Interviewer: The target is a dehydrogenase from Mycobacterium ostraviense.

Target sequence: MLPRRCHSKLPSSRLCKIKPGSEVSAKAGEAHVTAATMHGLAYADLLAAIRFIAPYSGYPAAADALARLQQVAAETGMDTSDLDELPVPGVVDAVLGRLDSTDEWTTEFVDRQLSWAWSEDRLSMRERAIMALTSDVALRALDESFRRHVEIALDAGLGKDGVRDVVRFCAEHGIARVAAALRTLDNVLSA

Starting minibinder: RRRRRRFRIRSPEDAEMLVEAIKSAFSQMDEEGILDEDEADARARRMVKFFSEDDSDSFRALLFYFLFFAPEAFPKLVVVLLKKSS

Folding the sequences together gives this model.
């Protein structure tokens, strides 16, 4: 997908900050970590998560996450051979956010990227909604797209208190960011 | 029909180990050093409880969150969880 990685540091949220695995490298000398896959978590699930969030986080951050995943898989002996076929793009179950743009080419390009991402049916709709919400808060993307992600989360059964908890869990990115997200969320939930 | 594997915390001991790993992640994300220890503990416990009580797909979203927003903590969390597998 991304043939080359820029070596520049990427913006905040720590998505693209990679230290050379100093703590993980120290544990690599303990090559006796069991090879057992965690119950209910496969390498393909993590790949699907990376593909889903890439349009939101940016592809350089997704490439860094992939590199980190590959390091963890090698060190823990995670089975990397059982991969799904790529999903076939289809009708998105959720309303994609529209760009407020007069440029039709850009609008169509974004719609295609989001249609592919939201077709990651290895992830449940609830999982996709949670990931989209956390990305929205972390990146301060609290516009119409955020409103639609809240609606998707509610339709997937998360509940109003659950959505509030997801936003609160992002508090480590900054109190002002979470406070803004909670104000926007209250407006969405009261409408 | 696709079968989805579901991740779940299998014991109270696993939950406590996960709480401590999450608190470590919060400490790494708290650049200003203003996070109170009691507040970090409360947040970590709420996160573990929230995702544990929803035994569907929501717990995996916890790990996905740390993959993107606390990448230094993600391998530690995976190793902690693997240590409890028999």
């Amino acid at each position: 997908m991304l043939p080359r990685r820029c070596h520049s540091k990427l913006p905040s949220s720590r998505l693209c900050k990679i230290k050379p695995g100093s703590e993980v490298s120290a544990k690599a000398g303990e090559a006796h970590v069991t090879a057992a896959t965690m119950h209910g978590l496969a390498y393909a699930d993590l790949l699907a998560a990376i593909r889903f969030i890439a349009p939101y986080s940016g592809y350089p951050a997704a490439a860094d996450a992939l590199a980190r995943l590959q390091q963890v898989a090698a060190e823990t002996g995670m089975d990397t051979s059982d991969l799904d076929e790529l999903p076939v793009p289809g009708v998105v179950d959720a309303v994609l956010g529209r760009l407020d743009s007069t440029d039709e080419w850009t609008t169509e390009f974004v719609d295609r990227q989001l249609s592919w991402a939201w077709s990651e049916d290895r992830l449940s709709m609830r999982e996709r909604a949670i990931m989209a919400l956390t990305s929205d808060v972390a990146l301060r993307a609290l516009d119409e797209s955020f409103r639609r992600h809240v609606e998707i989360a509610l339709d997937a059964g998360l509940g109003k208190d659950g959505v509030r908890d997801v936003v609160r869990f992002c508090a480590e990115h900054g109190i002002a960011r979470v406070a803004a997200a909670l104000r926007t969320l209250d407006n969405v939930l009261s409408a | 029909r696709r079968r989805r594997r579901r991740f779940r915390i299998r014991s109270p001991e696993d939950a406590e180990m996960l709480v401590e790993a999450i608190k470590s992640a919060f400490s790494q994300m708290d650049e200003e050093g203003i996070l109170d220890e009691d507040e970090a503990d409360a947040r970590a416990r709420r996160m573990v409880k929230f995702f544990s009580e929803d035994d569907s797909d929501s717990f995996r979203a916890l790990l996905f969150y740390f993959l993107f927003f606390a990448p230094e903590a993600f391998p530690k969390l995976v190793v902690v969880l693997l240590k409890k597998s028999s």

Designer: Every structure and effect described here is computed by a prediction model, not measured.

Interviewer: The first step is F26Q/F51W. Binder Phe26 rests against target Glu172, and Phe51 against target Phe169.

Designer: The pair is predicted to be harmful. The model finds no reliable placement for the binder, so neither change can be singled out.

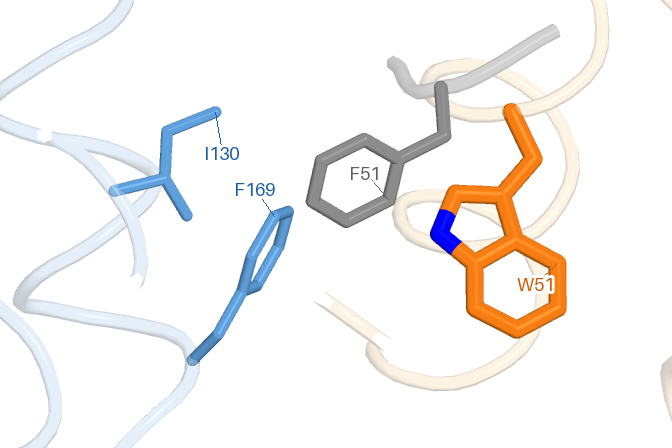
F51W overlaid on the earlier pose near target Ile130 and Phe169, with the old side chain gray, the new orange and target residues blue. Here and below, any dashes link polar atoms that lie close in one sampled model; a bond that most other predictions lack is treated as absent in the text.

Interviewer: What about D30Y/P75Q? Asp30 grazes target Glu172, while Pro75 meets target Val24, Arg68 and Val72.

Designer: That is predicted to be harmless, but the template, our best design so far, stays. The binder shifts, Tyr30 hydrogen-bonds to target Ala171's backbone, and Gln75 to target Glu75. These bonds may merely offset lost packing.

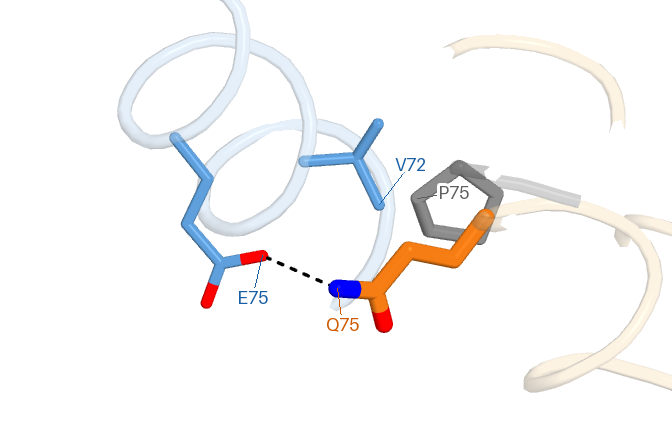
P75Q near target Val72 and Glu75, with the old binder overlaid on the new pose.

Interviewer: Next is R5S/R10D/S56P, all in loops. Arg5 touches target Gly40, Arg10 target His39, and Ser56 just reaches target Arg126.

Designer: This is predicted to be very helpful and becomes the template. The new residues hardly touch the target, but the binder resettles, bringing Arg43 against target Ala171 and Asp55 against target Arg126. The benefit may be indirect, perhaps from less positive charge or a stiffer loop.

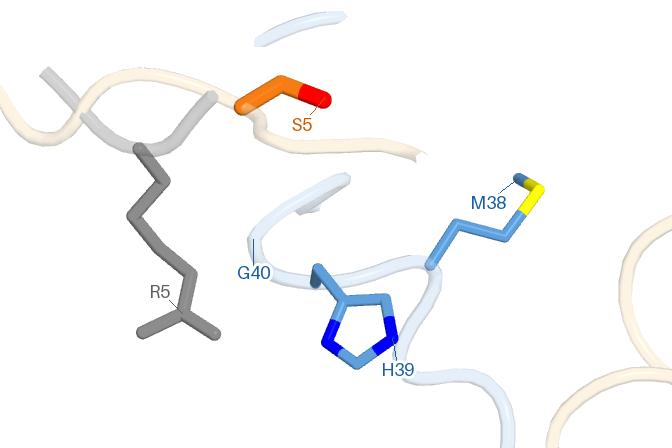
R5S beside target Met38, His39 and Gly40.

Interviewer: And E53R/F68I? Glu53 has no lasting contact, and Phe68 lies against target Ile53 and Ala65.

Designer: The prediction is harmful. Ile68 keeps only Ile53, the binder moves, and its Arg46 loses a salt bridge to target Asp165. Arg53 makes no lasting contact either, and either change could be responsible.

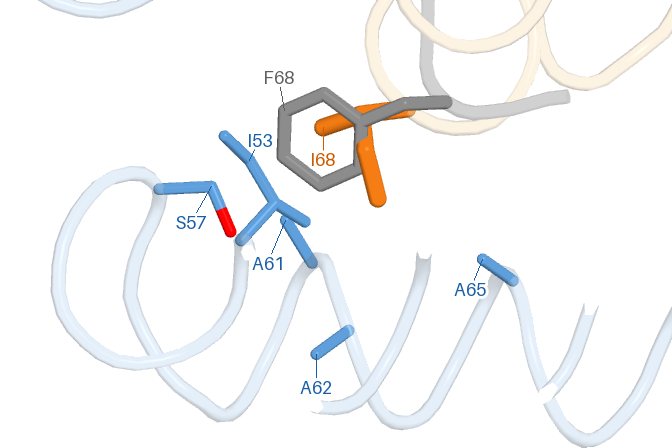
F68I with target Ile53, Ser57, Ala61, Ala62 and Ala65.

Interviewer: Then I9L/L63F/K84I. Of these, only Leu63 holds steady contacts, with target Met38 and Leu41.

Designer: It is predicted to be helpful, giving a new template. Phe63 packs against Leu41, Ile84 brushes target His39, and Leu9 stays clear. Binder Asp57 also gains a salt bridge to target Arg126. An aromatic ring plausibly suits the greasy Leu41, though the three changes share the credit.

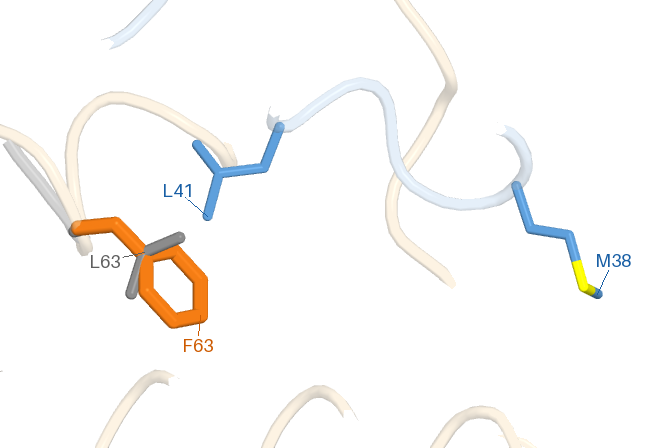
L63F beside target Met38 and Leu41.

Interviewer: How does S58E/L81V/L82K fare? Ser58 skims target Arg126, Glu127 and Ile130. Leu81 covers target His39 and Leu41, and Leu82 meets target Thr76.

Designer: It is predicted to be very harmful. Glu58 forms a salt bridge with Arg126, but the pose shifts, leaving Val81 and Lys82 only glancing contacts. Weaker packing by the binder's fourth helix may contribute.

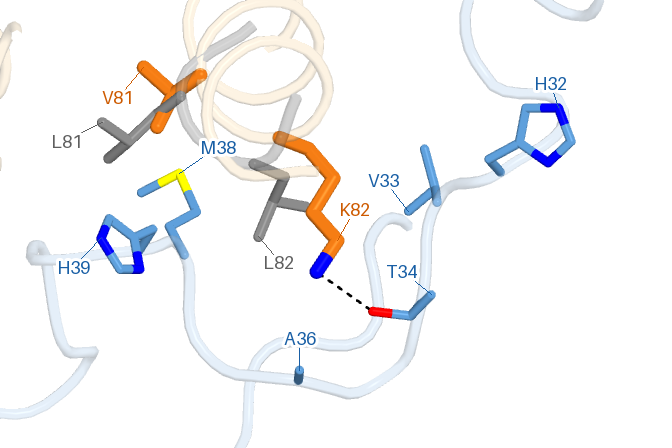
L82K and L81V near target Ala36, Met38 and His39, with the old binder overlaid on the new pose.

Interviewer: Consider R1P/F26Q/L35E. Arg1 has no steady partner, Phe26 touches target Glu172, and Leu35 lies across target Ala171, Glu172 and Ile175.

Designer: These are predicted to be strongly harmful. Gln26 still meets Glu172, but Glu35 gives up the leucine's packing and brings negative charge near that same glutamate. Repulsion is a likely factor, although F26Q has now featured in two setbacks.

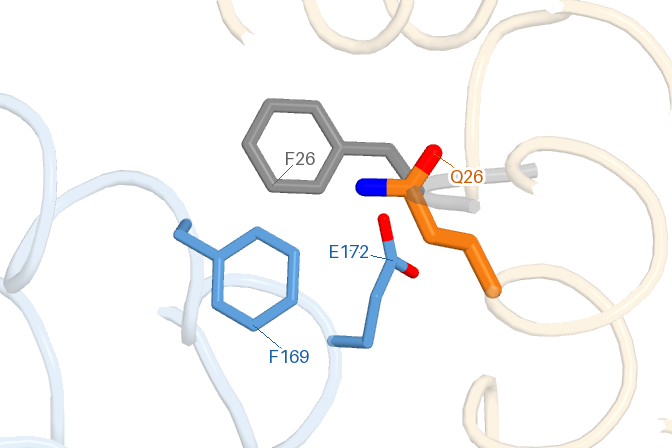
F26Q near target Phe169 and Glu172.

Interviewer: What of R46V/D57R/L67V? Arg46 now only brushes target Asp165 and Phe169, Asp57 pairs with target Arg126, and Leu67 nestles among target Leu46, Ile50 and Ala65.

Designer: A very harmful effect is predicted, with no trustworthy pose. I can only infer that arginine might repel Arg126, and valine might be too short for the hydrophobic patch.

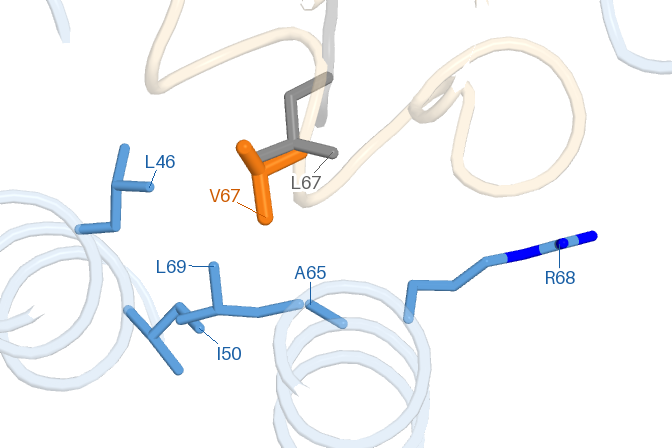
L67V among target Leu46, Ile50, Ala65, Arg68 and Leu69.

Interviewer: Now K49D/S58E. Lys49 has no regular contact, and Ser58 again sits lightly by target Arg126, Glu127 and Ile130.

Designer: This too is predicted to be very harmful. Glu58 pairs with Arg126, while the binder shifts and its Asp55 loses hold of that arginine. Both designs with Glu58 suffer, so it may compete with neighboring acids, but it never appears alone.

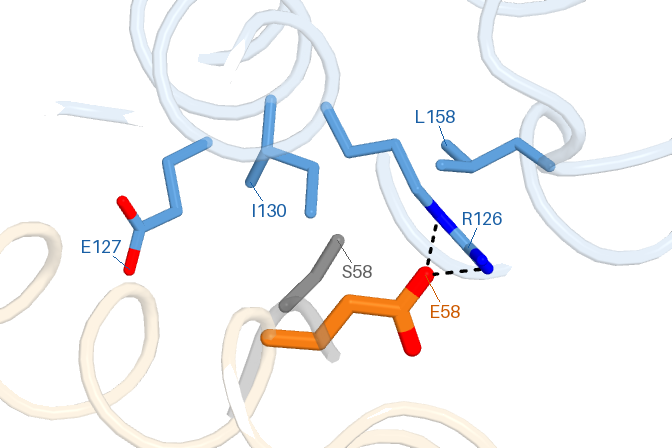
S58E with target Arg126, Glu127, Ile130 and Leu158.

Interviewer: Two earlier changes return as F68I/L82K. Phe68 currently touches target Ile53, Ser57, Ala61, Ala62 and Ala65, and Leu82 touches target Thr76.

Designer: Together they are predicted to be helpful, and the template takes both. Ile68 settles against target Ile50, Ile53 and Met131, a hydrophobic set that seems to suit it. Lys82 lies along target Met38 and hydrogen-bonds to Thr76's backbone. Their earlier setbacks may reflect the accompanying changes or the older templates.

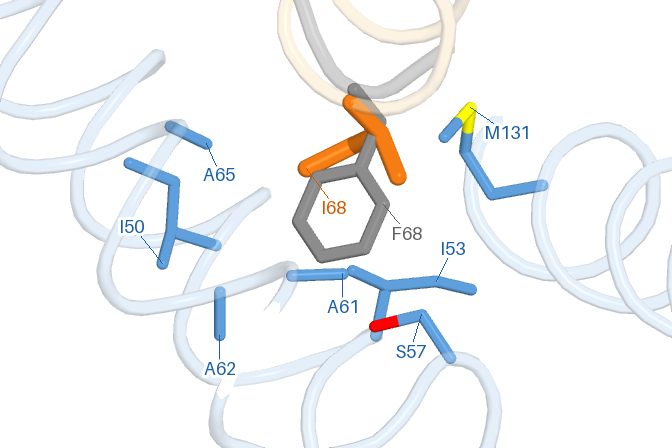
F68I amid target residues including Ile50, Ile53, Ala65 and Met131.

Interviewer: What happens with F69M/F74T? Phe69 contacts target Thr134, Ser135, Ala138 and His173, and Phe74 contacts target Leu46 and Val72.

Designer: The predicted effect is severely harmful. Met69 loses Ser135, Thr74 loses Leu46, and the binder moves. The two rings probably fill space that a flexible chain and a small polar one cannot.

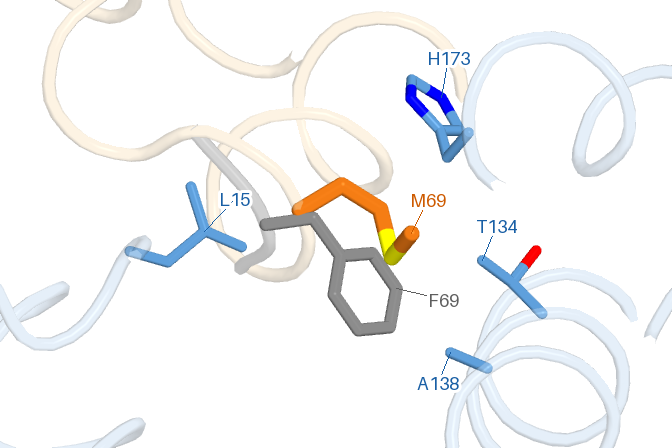
F69M near target Thr134, Ala138 and His173, with the old binder overlaid on the new pose.

Interviewer: And D57N/K82E? Asp57 now just grazes target Arg126 and Glu127, while Lys82 engages target Met38 and Thr76.

Designer: That is predicted to be harmful. Asn57 sits much as before, but Glu82 loses both partners and only brushes target Ala35. Glutamate cannot donate a hydrogen bond to a backbone carbonyl as lysine can, which may explain it.

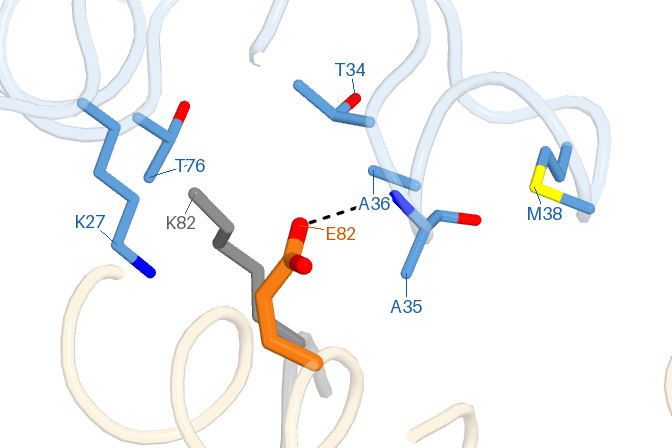
K82E near target Ala35, Met38 and Thr76.

Interviewer: Next comes P75H/L81V. Pro75 rests on target Arg68 and Val72, and Leu81 spans target Met38, His39 and Leu41.

Designer: Harmful, according to the prediction. His75 retains just Val72, and Val81 just Met38. Since glutamine was tolerated at position 75 in an earlier pair, I suspect valine's shorter reach, without being able to separate the two.

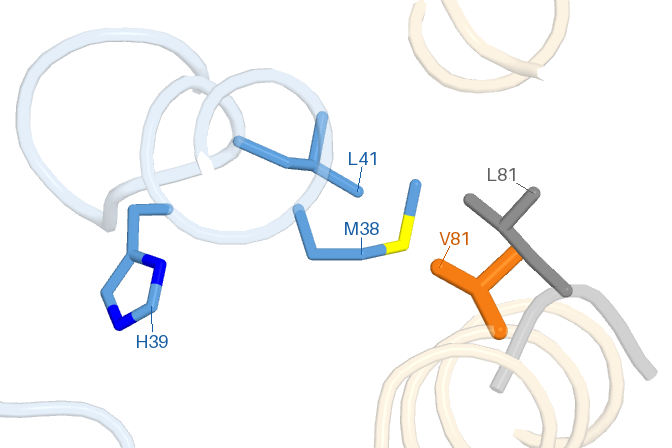
L81V beside target Met38, His39 and Leu41.

Interviewer: Take R4T/F64V. Arg4 hardly reaches target Glu127, while Phe64 touches target Leu41, Asp45, Leu46, Ala49, Leu123 and Met131.

Designer: It is predicted to be harmless, leaving the template as it is. Thr4 has no steady contact, and Val64 keeps only Ala49 and Met131. Binder Arg60 gains target Leu123 and a backbone hydrogen bond with Glu127, so neighbors may compensate for the missing ring.

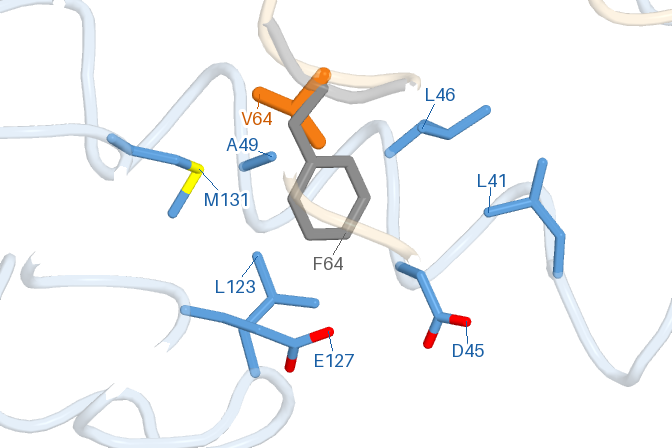
F64V with target residues including Leu46, Ala49, Leu123 and Met131.

Interviewer: Then D30N/F64W/L67A. Asp30 skims target Glu172, Phe64 occupies the pocket just described, and Leu67 meets target Leu46, Ile50 and Ala65.

Designer: The set is predicted to be very harmful. Asn30 differs little, but Trp64 ends up against target Ile53, Met131, Thr134 and Ser135 in a shifted pose, and Ala67 scarcely reaches Ala65. Tryptophan may be too bulky, and both designs that shorten Leu67 fare badly.

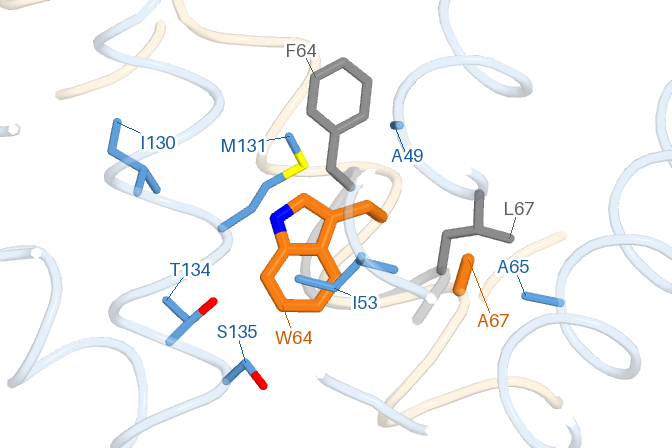
F64W and L67A near target Ile53, Ala65, Met131, Thr134 and Ser135.

Interviewer: How about F51H/P71G/F74V? Phe51 lies on target Ile130 and Phe169. Pro71 packs against target Arg68, with a backbone hydrogen bond, and Phe74 meets target Leu46 and Val72.

Designer: They are predicted to be highly harmful. The binder shifts, His51 loses steady contact, and Gly71 and Val74 are left brushing Arg68 and Val72, respectively. Lost hydrophobic packing is the likely cause, and glycine may also loosen the fourth helix.

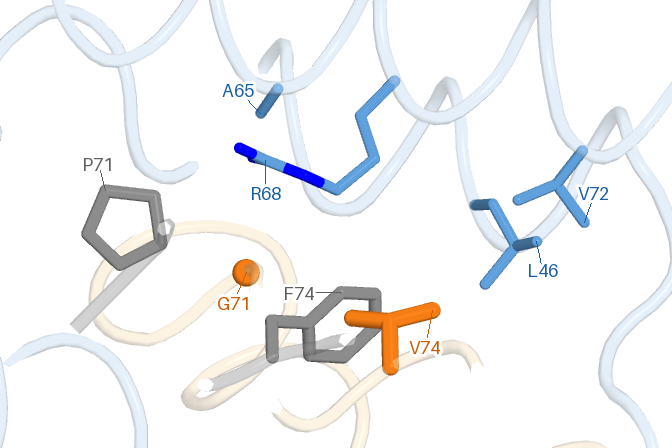
F74V and P71G with target Leu46, Ala65, Arg68 and Val72.

Interviewer: What about R4E/R60L/I84V? Arg4 and Ile84 make only glancing contacts. Arg60 touches target Leu41, forms salt bridges with target Asp45 and Glu127, and hydrogen-bonds to target Arg122's backbone.

Designer: This step is predicted to be very harmful. Glu4 and Val84 have no steady partners. Leu60 still packs there but supplies none of those polar bonds, and binder Phe64 slips from target Asp45, Leu46 and Leu123. The acidic pair probably needs a positive partner.

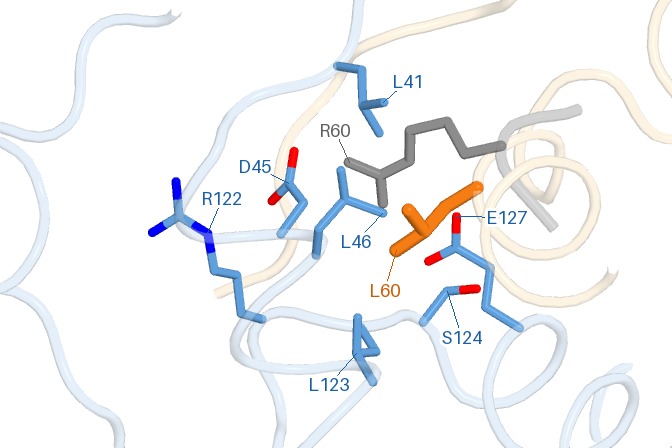
R60L among target residues including Leu41, Asp45, Arg122 and Glu127.

Interviewer: And Y65L/E72W/K82Y? Tyr65 lies on target Thr134 and hydrogen-bonds to target His173. Glu72 grazes target Arg68, and Lys82 holds target Met38 and Thr76.

Designer: The prediction is strongly harmful. Leu65 packs against target Ile130, Met131 and Thr134 but cannot make the hydrogen bond. Trp72 still only grazes Arg68, Tyr82 loses contact, and the pose moves. Added hydrophobic surface apparently fails to replace the polar links.

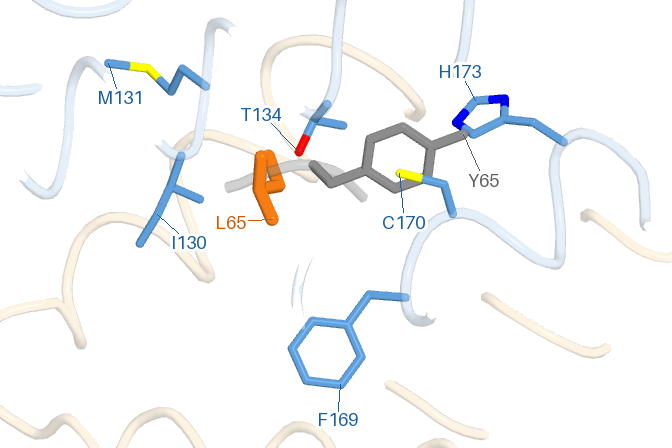
Y65L near target Ile130, Met131, Thr134 and His173.

Interviewer: Which design comes out best overall?

Designer: The template carrying R5S/R10D/S56P, I9L/L63F/K84I and F68I/L82K. It has a confidently modelled interface and is predicted to be far better than the start.

Final sequence: RRRRSRFRLDSPEDAEMLVEAIKSAFSQMDEEGILDEDEADARARRMVKFFSEDDPDSFRALFFYFLIFAPEAFPKLVVVLKKISS

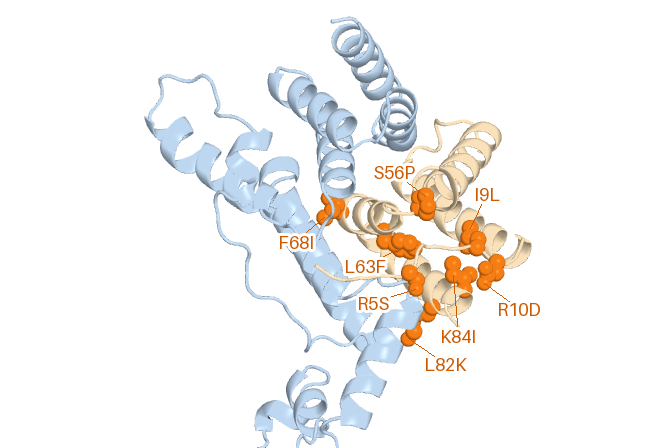
The final complex, with the target pale blue, the binder pale orange and side chains that differ from the start as orange spheres.

Interviewer: So what does this target want from a binder?

Designer: The predictions favor a broad hydrophobic face secured by a few polar bonds, though changes come in groups, so individual roles are inferred. On the third helix, Leu67 and Ile68 cover the patch around target Ile50, Phe63 meets target Leu41, and Phe69 sits by target Thr134 and His173. Position 64 accepts phenylalanine or valine. Binder Phe50 and Phe51 cover target Phe169, Phe26 and Leu35 lie by target Glu172, Phe74 reaches target Leu46 and Val72, and Leu81 spans target Met38, His39 and Leu41.

For polar links, they favor Arg60 between target Asp45 and Glu127, Tyr65 bonded to target His173, and Lys82 at target Thr76's backbone. Binder Arg43, Arg46 and Asp55 add salt bridges to target Glu172, Asp165 and Arg126, respectively.

They argue against shortening residues 67, 74 or 81, replacing the phenylalanines at 26, 51 or 69, putting tryptophan at 64, and placing glutamate at 35, 58 or 82. A new salt bridge, like Glu58's, need not improve the prediction when the surrounding fit shifts.